How can a small protein cover a greasy patch ringed with charge? This site, on a thioredoxin domain-containing protein from Thermofilum, combines nonpolar helix and strand surfaces with acidic and basic side chains that are costly to pull out of water. Any effect on binding described here, like every structure, is predicted by computation rather than measured.

Target sequence: MRGTERLEEGLSQNGVYVYGAGRWVLSEKIPLDADGFYVVYFSNTMCGACRKFNETWFKLTKELSGATFVVVLCDWFARSCRSETAKRLFEIFDVHVSPTLVFLVRENGKITRMYKHEGTITAEGFLAVFDAFKRALGEK

Starting binder sequence: NSEEEELKKLKRRVKTLLKVFKNDKKARKKLKKLLKEIDKKGLSIKEKYKMVDKILENAFRGIRIIQ

Structure prediction before any mutation:
């Protein structure tokens, strides 16, 4: 097994990745246990729409702050996934469309706010939802 | 004119949200209503964003998946 594998534009290895310190790091466990704001991108290596959306995703996640950004990558949903952790996340969030984005907030051990967007989204659409989640957090 | 430009940006944001919620008839209906009201005088940009966020509250429901 290779050590840390850098995510490329085409996303090659099935797994769960967390963005930090300028790079994507493979996680052996589901990285959603801590309280916070998360944006989770469910992607498939065999999905053409995902390959097109990747440019938007990587650009925005490098520029934005205030959330933990996560990629969950399988070959084709939970049915064809070479990572047990990624497969479990596809199952937990009932993901059957790719790309799919999940915006979620965890507070006191519970998911208190969530939006699941199925299919591609523009950078403007992404920002509209992202900003709405951040505004809601600021009200607390 | 600066206030007019901020209103145009907010209208653009609401139209963007209509595209985001293409499959949610309730959210779309409320956002369309808000778009008609957004030109009302006497409301600040901040107040108008609060109206948007109130509509979005139902779309952003919490789920206890990991309990």
């Amino acid at each position: 097994m290779r050590g840390t594998e850098r995510l490329e534009e085409g996303l090659s290895q099935n797994g769960v990745y967390v963005y930090g310190a300028g790079r994507w790091v493979l996680s052996e466990k589901i990285p959603l246990d801590a309280d916070g704001f998360y944006v989770v991108y469910f992607s498939n290596t065999m999905c053409g729409a995902c390959r097109k959306f990747n440019e938007t995703w990587f650009k925005l996640t490098k520029e934005l702050s205030g959330a933990t950004f996560v990629v969950v990558l399988c070959d084709w949903f939970a049915r064809s996934c070479r990572s047990e952790t990624a497969k479990r996340l596809f199952e937990i969030f009932d993901v059957h469309v790719s790309p799919t984005l999940v915006f979620l907030v965890r507070e006191n051990g519970k998911i208190t706010r969530m939006y699941k967007h199925e299919g591609t989204i523009t950078a403007e659409g992404f920002l509209a939802v992202f900003d709405a989640f951040k505004r809601a957090l600021g009200e607390k | 004119n600066s206030e007019e430009e901020e209103l145009k940006k907010l209208k653009r944001r609401v139209k963007t949200l209509l595209k985001v919620f293409k499959n949610d008839k309730k959210a779309r209906k409320k956002l369309k209503k808000l778009l008609k009201e957004i030109d009302k005088k006497g409301l600040s940009i901040k107040e108008k964003y609060k109206m948007v966020d109130k509509i979005l509250e139902n779309a952003f429901r919490g789920i206890r998946i990991i309990q």

The 67-residue minibinder meets the target through helix 1, helix 3 and the loop that follows. Each step makes one swap in the best design so far.

## Step 1: L56F

Binder L56, in helix 3, only grazes target A132. What does the larger side chain of L56F do?

Result: The swap is predicted to impair binding severely and is dropped. No reliable pose emerges, so crowding by the rigid ring is only a guess.

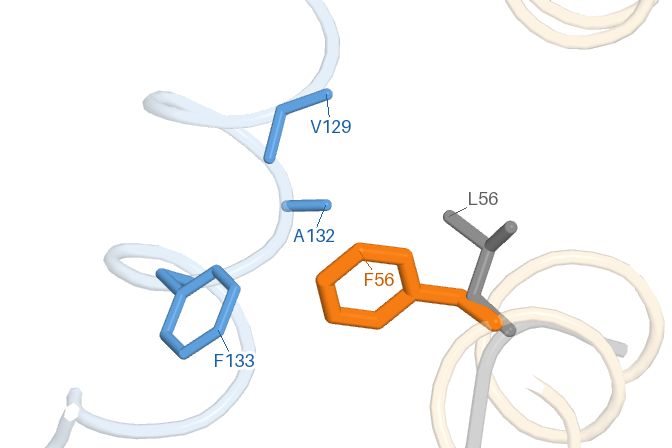
L56F beside target V129, A132 and F133, with the old side chain gray, the new one orange and target residues blue. Dashes in these pictures mark polar contacts in a single prediction; the text counts only contacts that most of the models share.

## Step 2: F60L

Binder F60, in helix 3, lies against target R113, Y115, V129, A132 and F133, and shares a backbone hydrogen bond with M114. How does F60L fare?

Result: Predicted binding is greatly impaired, and F60 stays. The complex has no dependable model, but leucine may be too small for this hollow.

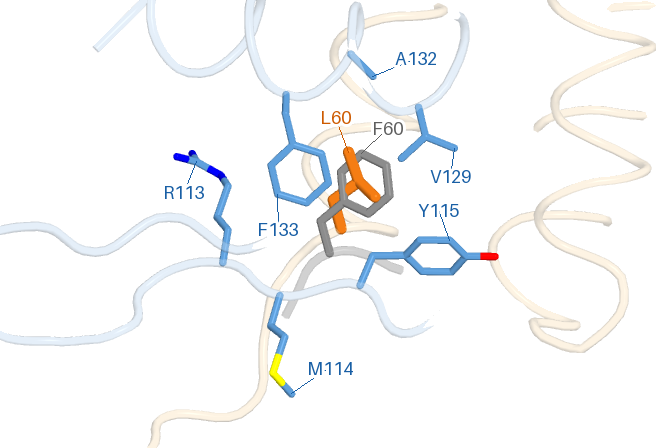
F60L among target R113, M114, Y115, V129, A132 and F133.

## Step 3: I65L

Binder I65, in the loop, touches target I92, F93 and I111. Does moving its branch with I65L matter?

Result: Predicted binding is about the same, so I65 remains. Leucine keeps only the I111 contact, suggesting that the exact fit here is forgiving.

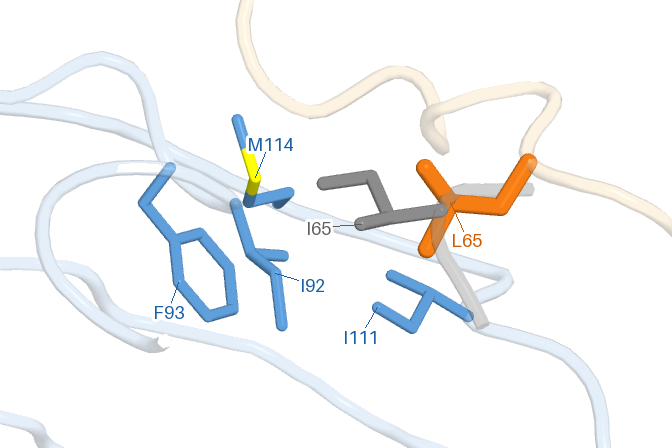
I65L near target I92, F93, I111 and M114.

## Step 4: F21Y

Binder F21, in helix 1, rests on target Y115. What happens when F21Y adds a hydroxyl?

Result: This is predicted to impair binding sharply and is discarded. No trustworthy pose is available; perhaps the hydroxyl lacks room or a hydrogen-bond partner.

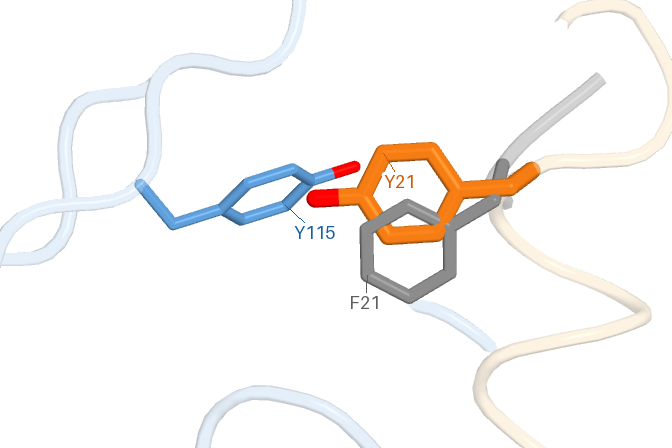
F21Y beside target Y115.

## Step 5: G62N

Binder G62, in the loop, skims target I111, T112, R113 and M114. What comes of adding a side chain with G62N?

Result: G62N is predicted to improve binding and is carried forward. Asparagine itself only brushes M114, but contacts shift elsewhere. Binder V20 gains target I121, binder I63 gains target I111, and binder E57 forms a salt bridge with target R113. Binder F60 and I65 lose target V129 and I111, respectively. The benefit may come from a reshaped loop.

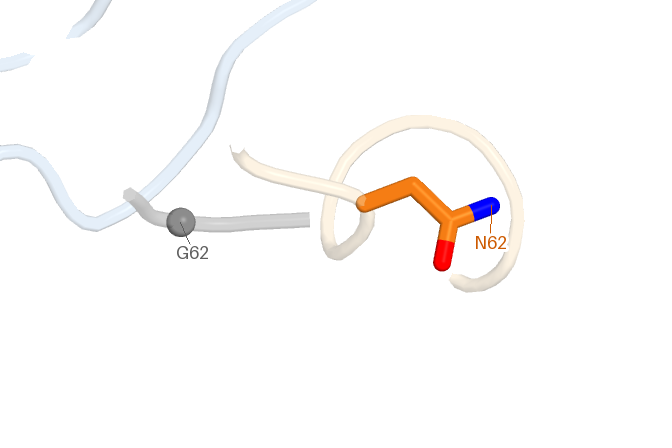
G62N, with the old binder laid onto the new pose and no target residue near enough to draw.

## Step 6: F60M

Binder F60 now contacts target Y115, A132 and F133 and keeps its backbone bond to M114. How does the flexible chain of F60M compare?

Result: It is predicted to impair binding heavily, so F60 stays. Methionine retains Y115 and F133 but loses A132 and the M114 bond, while binder I63 and I66 also lose contacts. The ring probably helps seat the neighbouring loop.

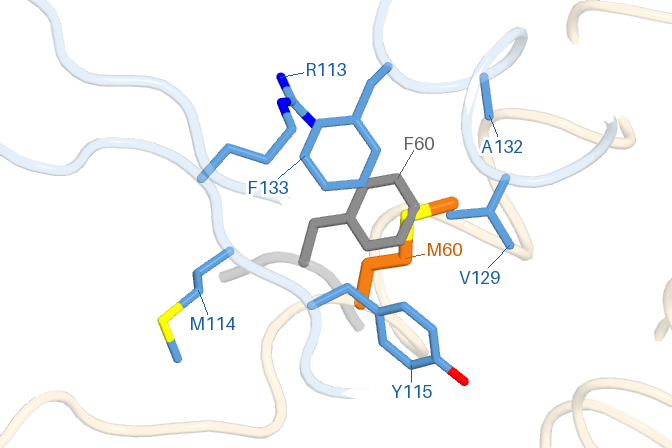
F60M among target R113, M114, Y115, V129, A132 and F133.

## Step 7: F60L

Binder F60 has the same partners, target M114, Y115, A132 and F133. What does F60L do with G62N present?

Result: Predicted binding is again badly impaired, and the swap is dropped. Like methionine, leucine loses A132 and the M114 bond. Being nonpolar seems insufficient without the ring's size and shape.

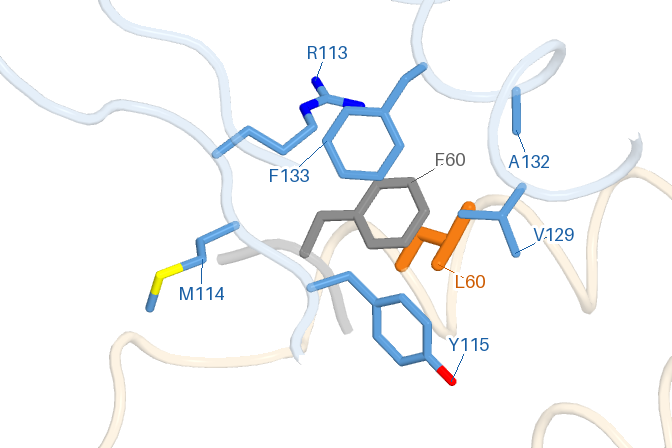
F60L with target R113, M114, Y115, V129, A132 and F133.

## Step 8: R64H

Binder R64, in the loop, has only glancing contact with target M114. What follows from R64H, which largely removes its charge?

Result: Predicted binding hardly changes, and R64 remains. Histidine just brushes target D94 and M114, so neither side chain appears to contribute much.

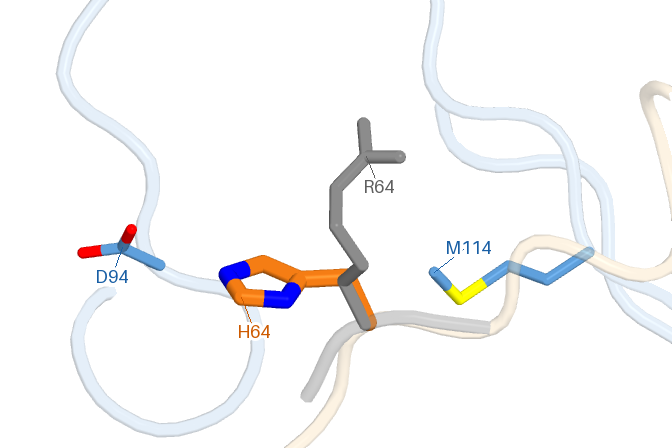
R64H near target D94 and M114.

## Step 9: T16N

Binder T16, in helix 1, sits against target E124. How does the amide of T16N suit this spot?

Result: The swap is predicted to impair binding greatly and is set aside. Asparagine scarcely meets E124, and binder I66 loses its packing against target I92. A longer polar group may fit poorly, and asparagine tends to destabilize helices.

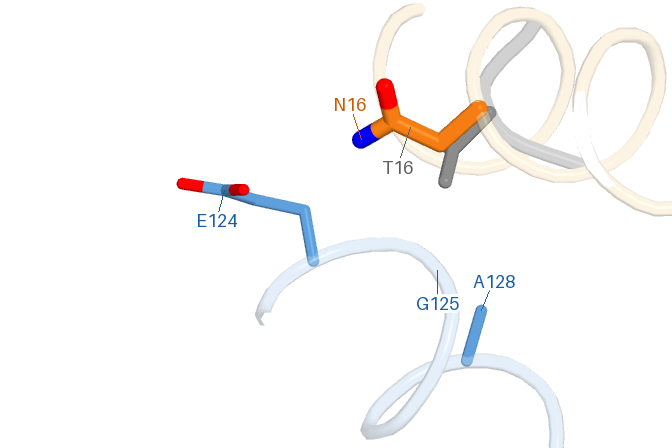
T16N beside target E124, G125 and A128.

## Step 10: F21Y

Binder F21 still leans on target Y115. How does F21Y fare alongside G62N?

Result: Once more, predicted binding is severely impaired, and F21 stays. There is again no reliable pose, though the repeat suggests that the hydroxyl is unwelcome with either loop.

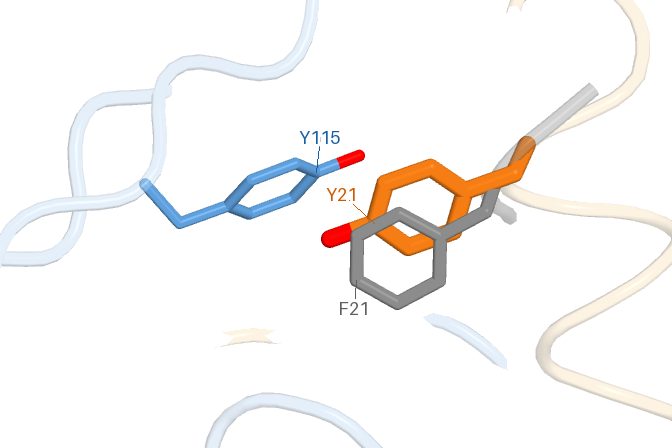
F21Y next to target Y115.

## Step 11: L56M

Binder L56 lies just at the edge of target A132. What does the longer reach of L56M bring?

Result: Binding is predicted to stay about level, so L56 is retained. Methionine settles against A132, while binder R61 comes near the like-charged target R113. Flexibility may let methionine fit where phenylalanine does not.

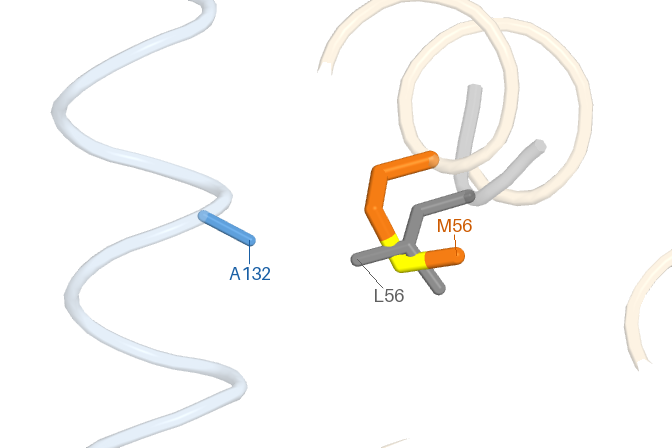
L56M beside target A132.

## Step 12: E57V

Binder E57, in helix 3, lies along target R113 and forms a salt bridge with it. What if E57V makes it nonpolar?

Result: A large impairment of binding is predicted, and E57 stays. Valine only grazes target R113 and A136, and binder I66 loses its backbone bond to target I92. Losing the salt bridge likely matters, especially as binder R61 now approaches the positive R113.

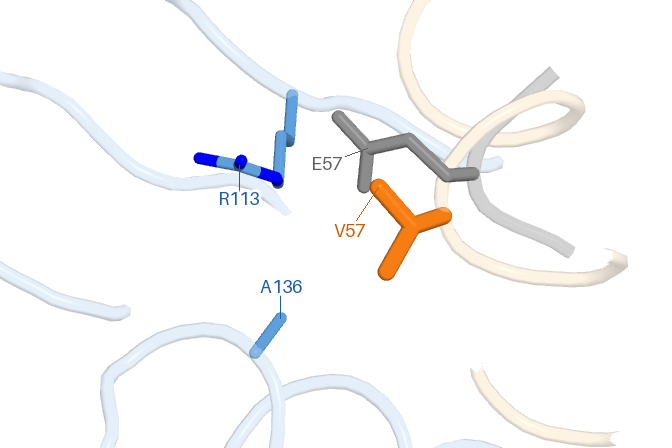
E57V near target R113 and A136.

## Step 13: T16A

Binder T16 still touches target E124. What is the effect of trimming it with T16A?

Result: Predicted binding improves, and T16A joins G62N in the best design so far. Alanine keeps the E124 contact, while binder R13 gains a salt bridge to E124 and contact with target L127. Unlike asparagine, small, helix-favoring alanine may let helix 1 settle closer.

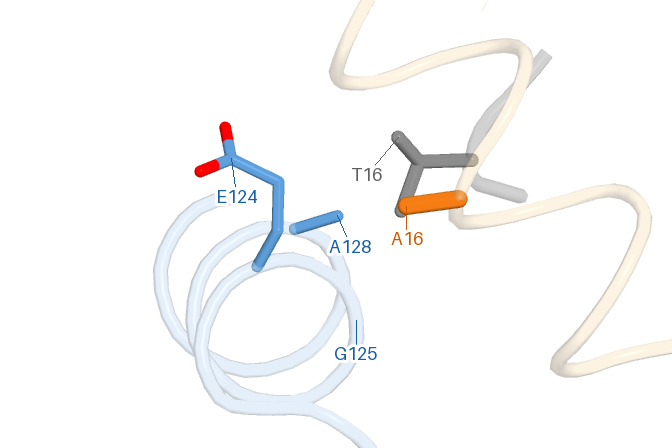
T16A beside target E124, G125 and A128.

## Step 14: D53Y

Binder D53, in helix 3, forms a salt bridge with target R135 but sits near the like-charged E139. How does the neutral ring of D53Y do?

Result: D53Y is predicted to impair binding strongly and is discarded. Tyrosine touches target A132 and R135 without the salt bridge, and binder R13 loses target E124 and L127. The added packing apparently cannot replace the charge pair.

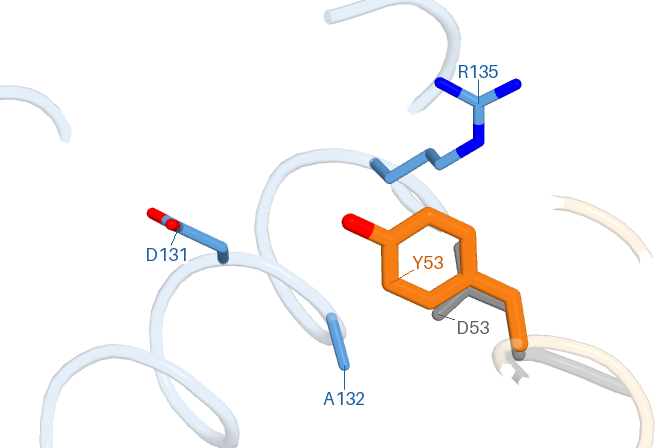
D53Y near target D131, A132 and R135.

## Step 15: N58P

Binder N58, late in helix 3, has no lasting contact with the target. What does N58P do?

Result: It is predicted to improve binding and is carried forward. Proline makes no lasting contact either, so contacts do not explain the gain. Although proline usually disrupts helices, here it might favor a useful backbone shape.

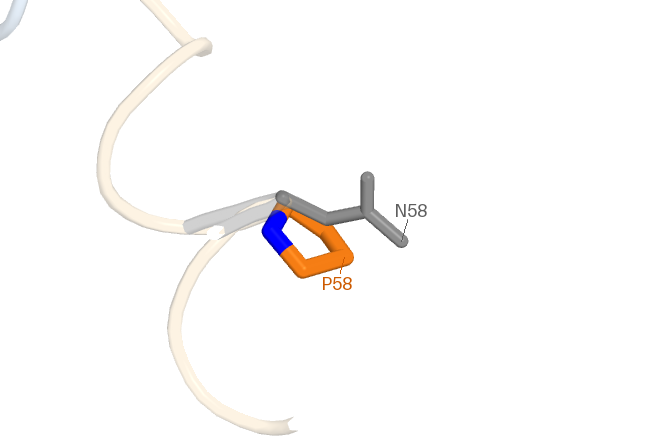
N58P, with no target residue near enough to draw.

## Step 16: R13T

Binder R13, in helix 1, touches target E124, L127 and A128, with salt bridges to E124 and D131. What happens with the short, neutral R13T?

Result: Predicted binding is essentially unchanged, and R13 remains. Threonine keeps only A128. These salt bridges may be worth little in water, which also cautions against crediting them for the gain from T16A.

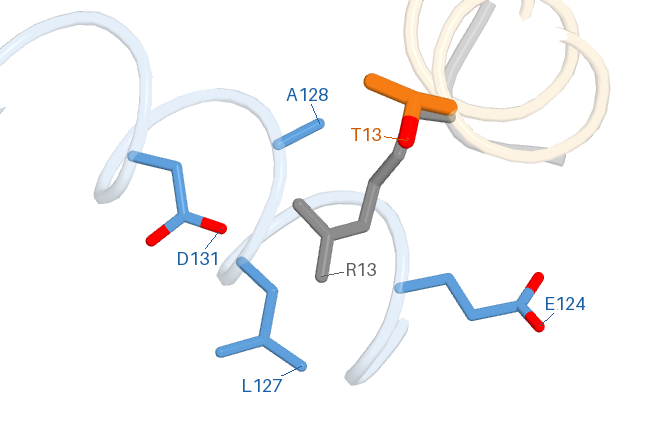
R13T among target E124, L127, A128 and D131.

## Step 17: I63V

Binder I63, in the loop, lies along target I111, T112, R113 and M114. Does shortening it with I63V matter?

Result: Little change in binding is predicted, so I63 stays. Valine loses T112 but keeps the rest, which seems to suffice.

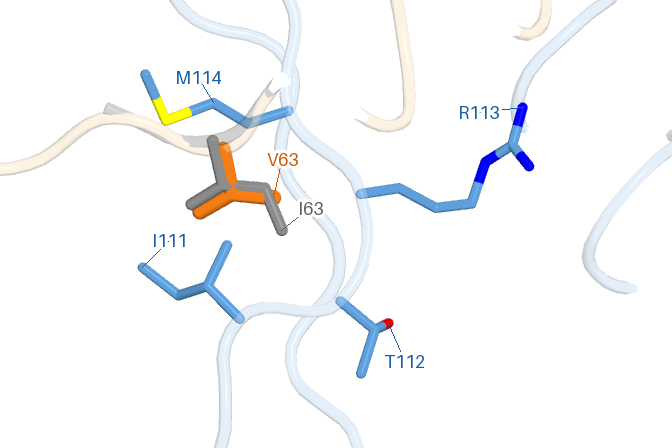
I63V along target I111, T112, R113 and M114.

## The overall best design

The best design carries T16A, N58P and G62N, which together are predicted to improve binding greatly over the start.

Final binder sequence: NSEEEELKKLKRRVKALLKVFKNDKKARKKLKKLLKEIDKKGLSIKEKYKMVDKILEPAFRNIRIIQ

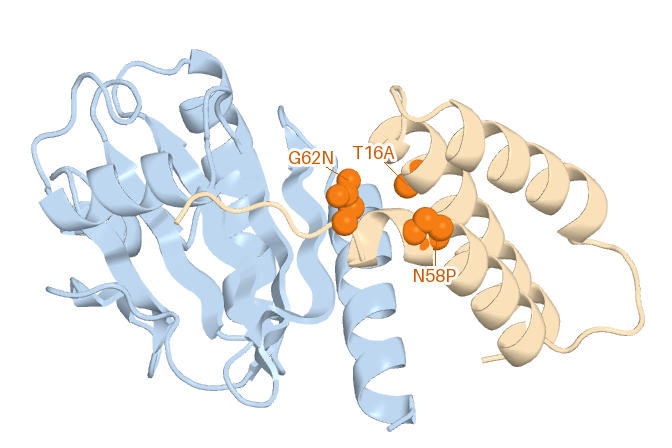
The whole final complex, with the target pale blue, the binder pale orange and side chains that differ from the start as orange spheres.

## What this target wants

The predictions favor a core of phenylalanines: binder F60 against target Y115, V129, A132 and F133, with its backbone bonded to M114, and binder F21 against target Y115. Beside this core, they favor acidic side chains at binder positions 53 and 57, paired with target R135 and R113.

They also favor a small alanine at binder position 16, proline at 58 and asparagine at 62, perhaps because these shape how the binder sits. Binder positions 13, 63, 64 and 65 tolerate the swaps tried, and 56 accepts leucine or methionine.

For predicted binding, the things to avoid in the binder are leucine or methionine at 60, an added hydroxyl at 21, a bulky ring at 56, asparagine at 16, and trading the acid at 53 or 57 for a greasy side chain.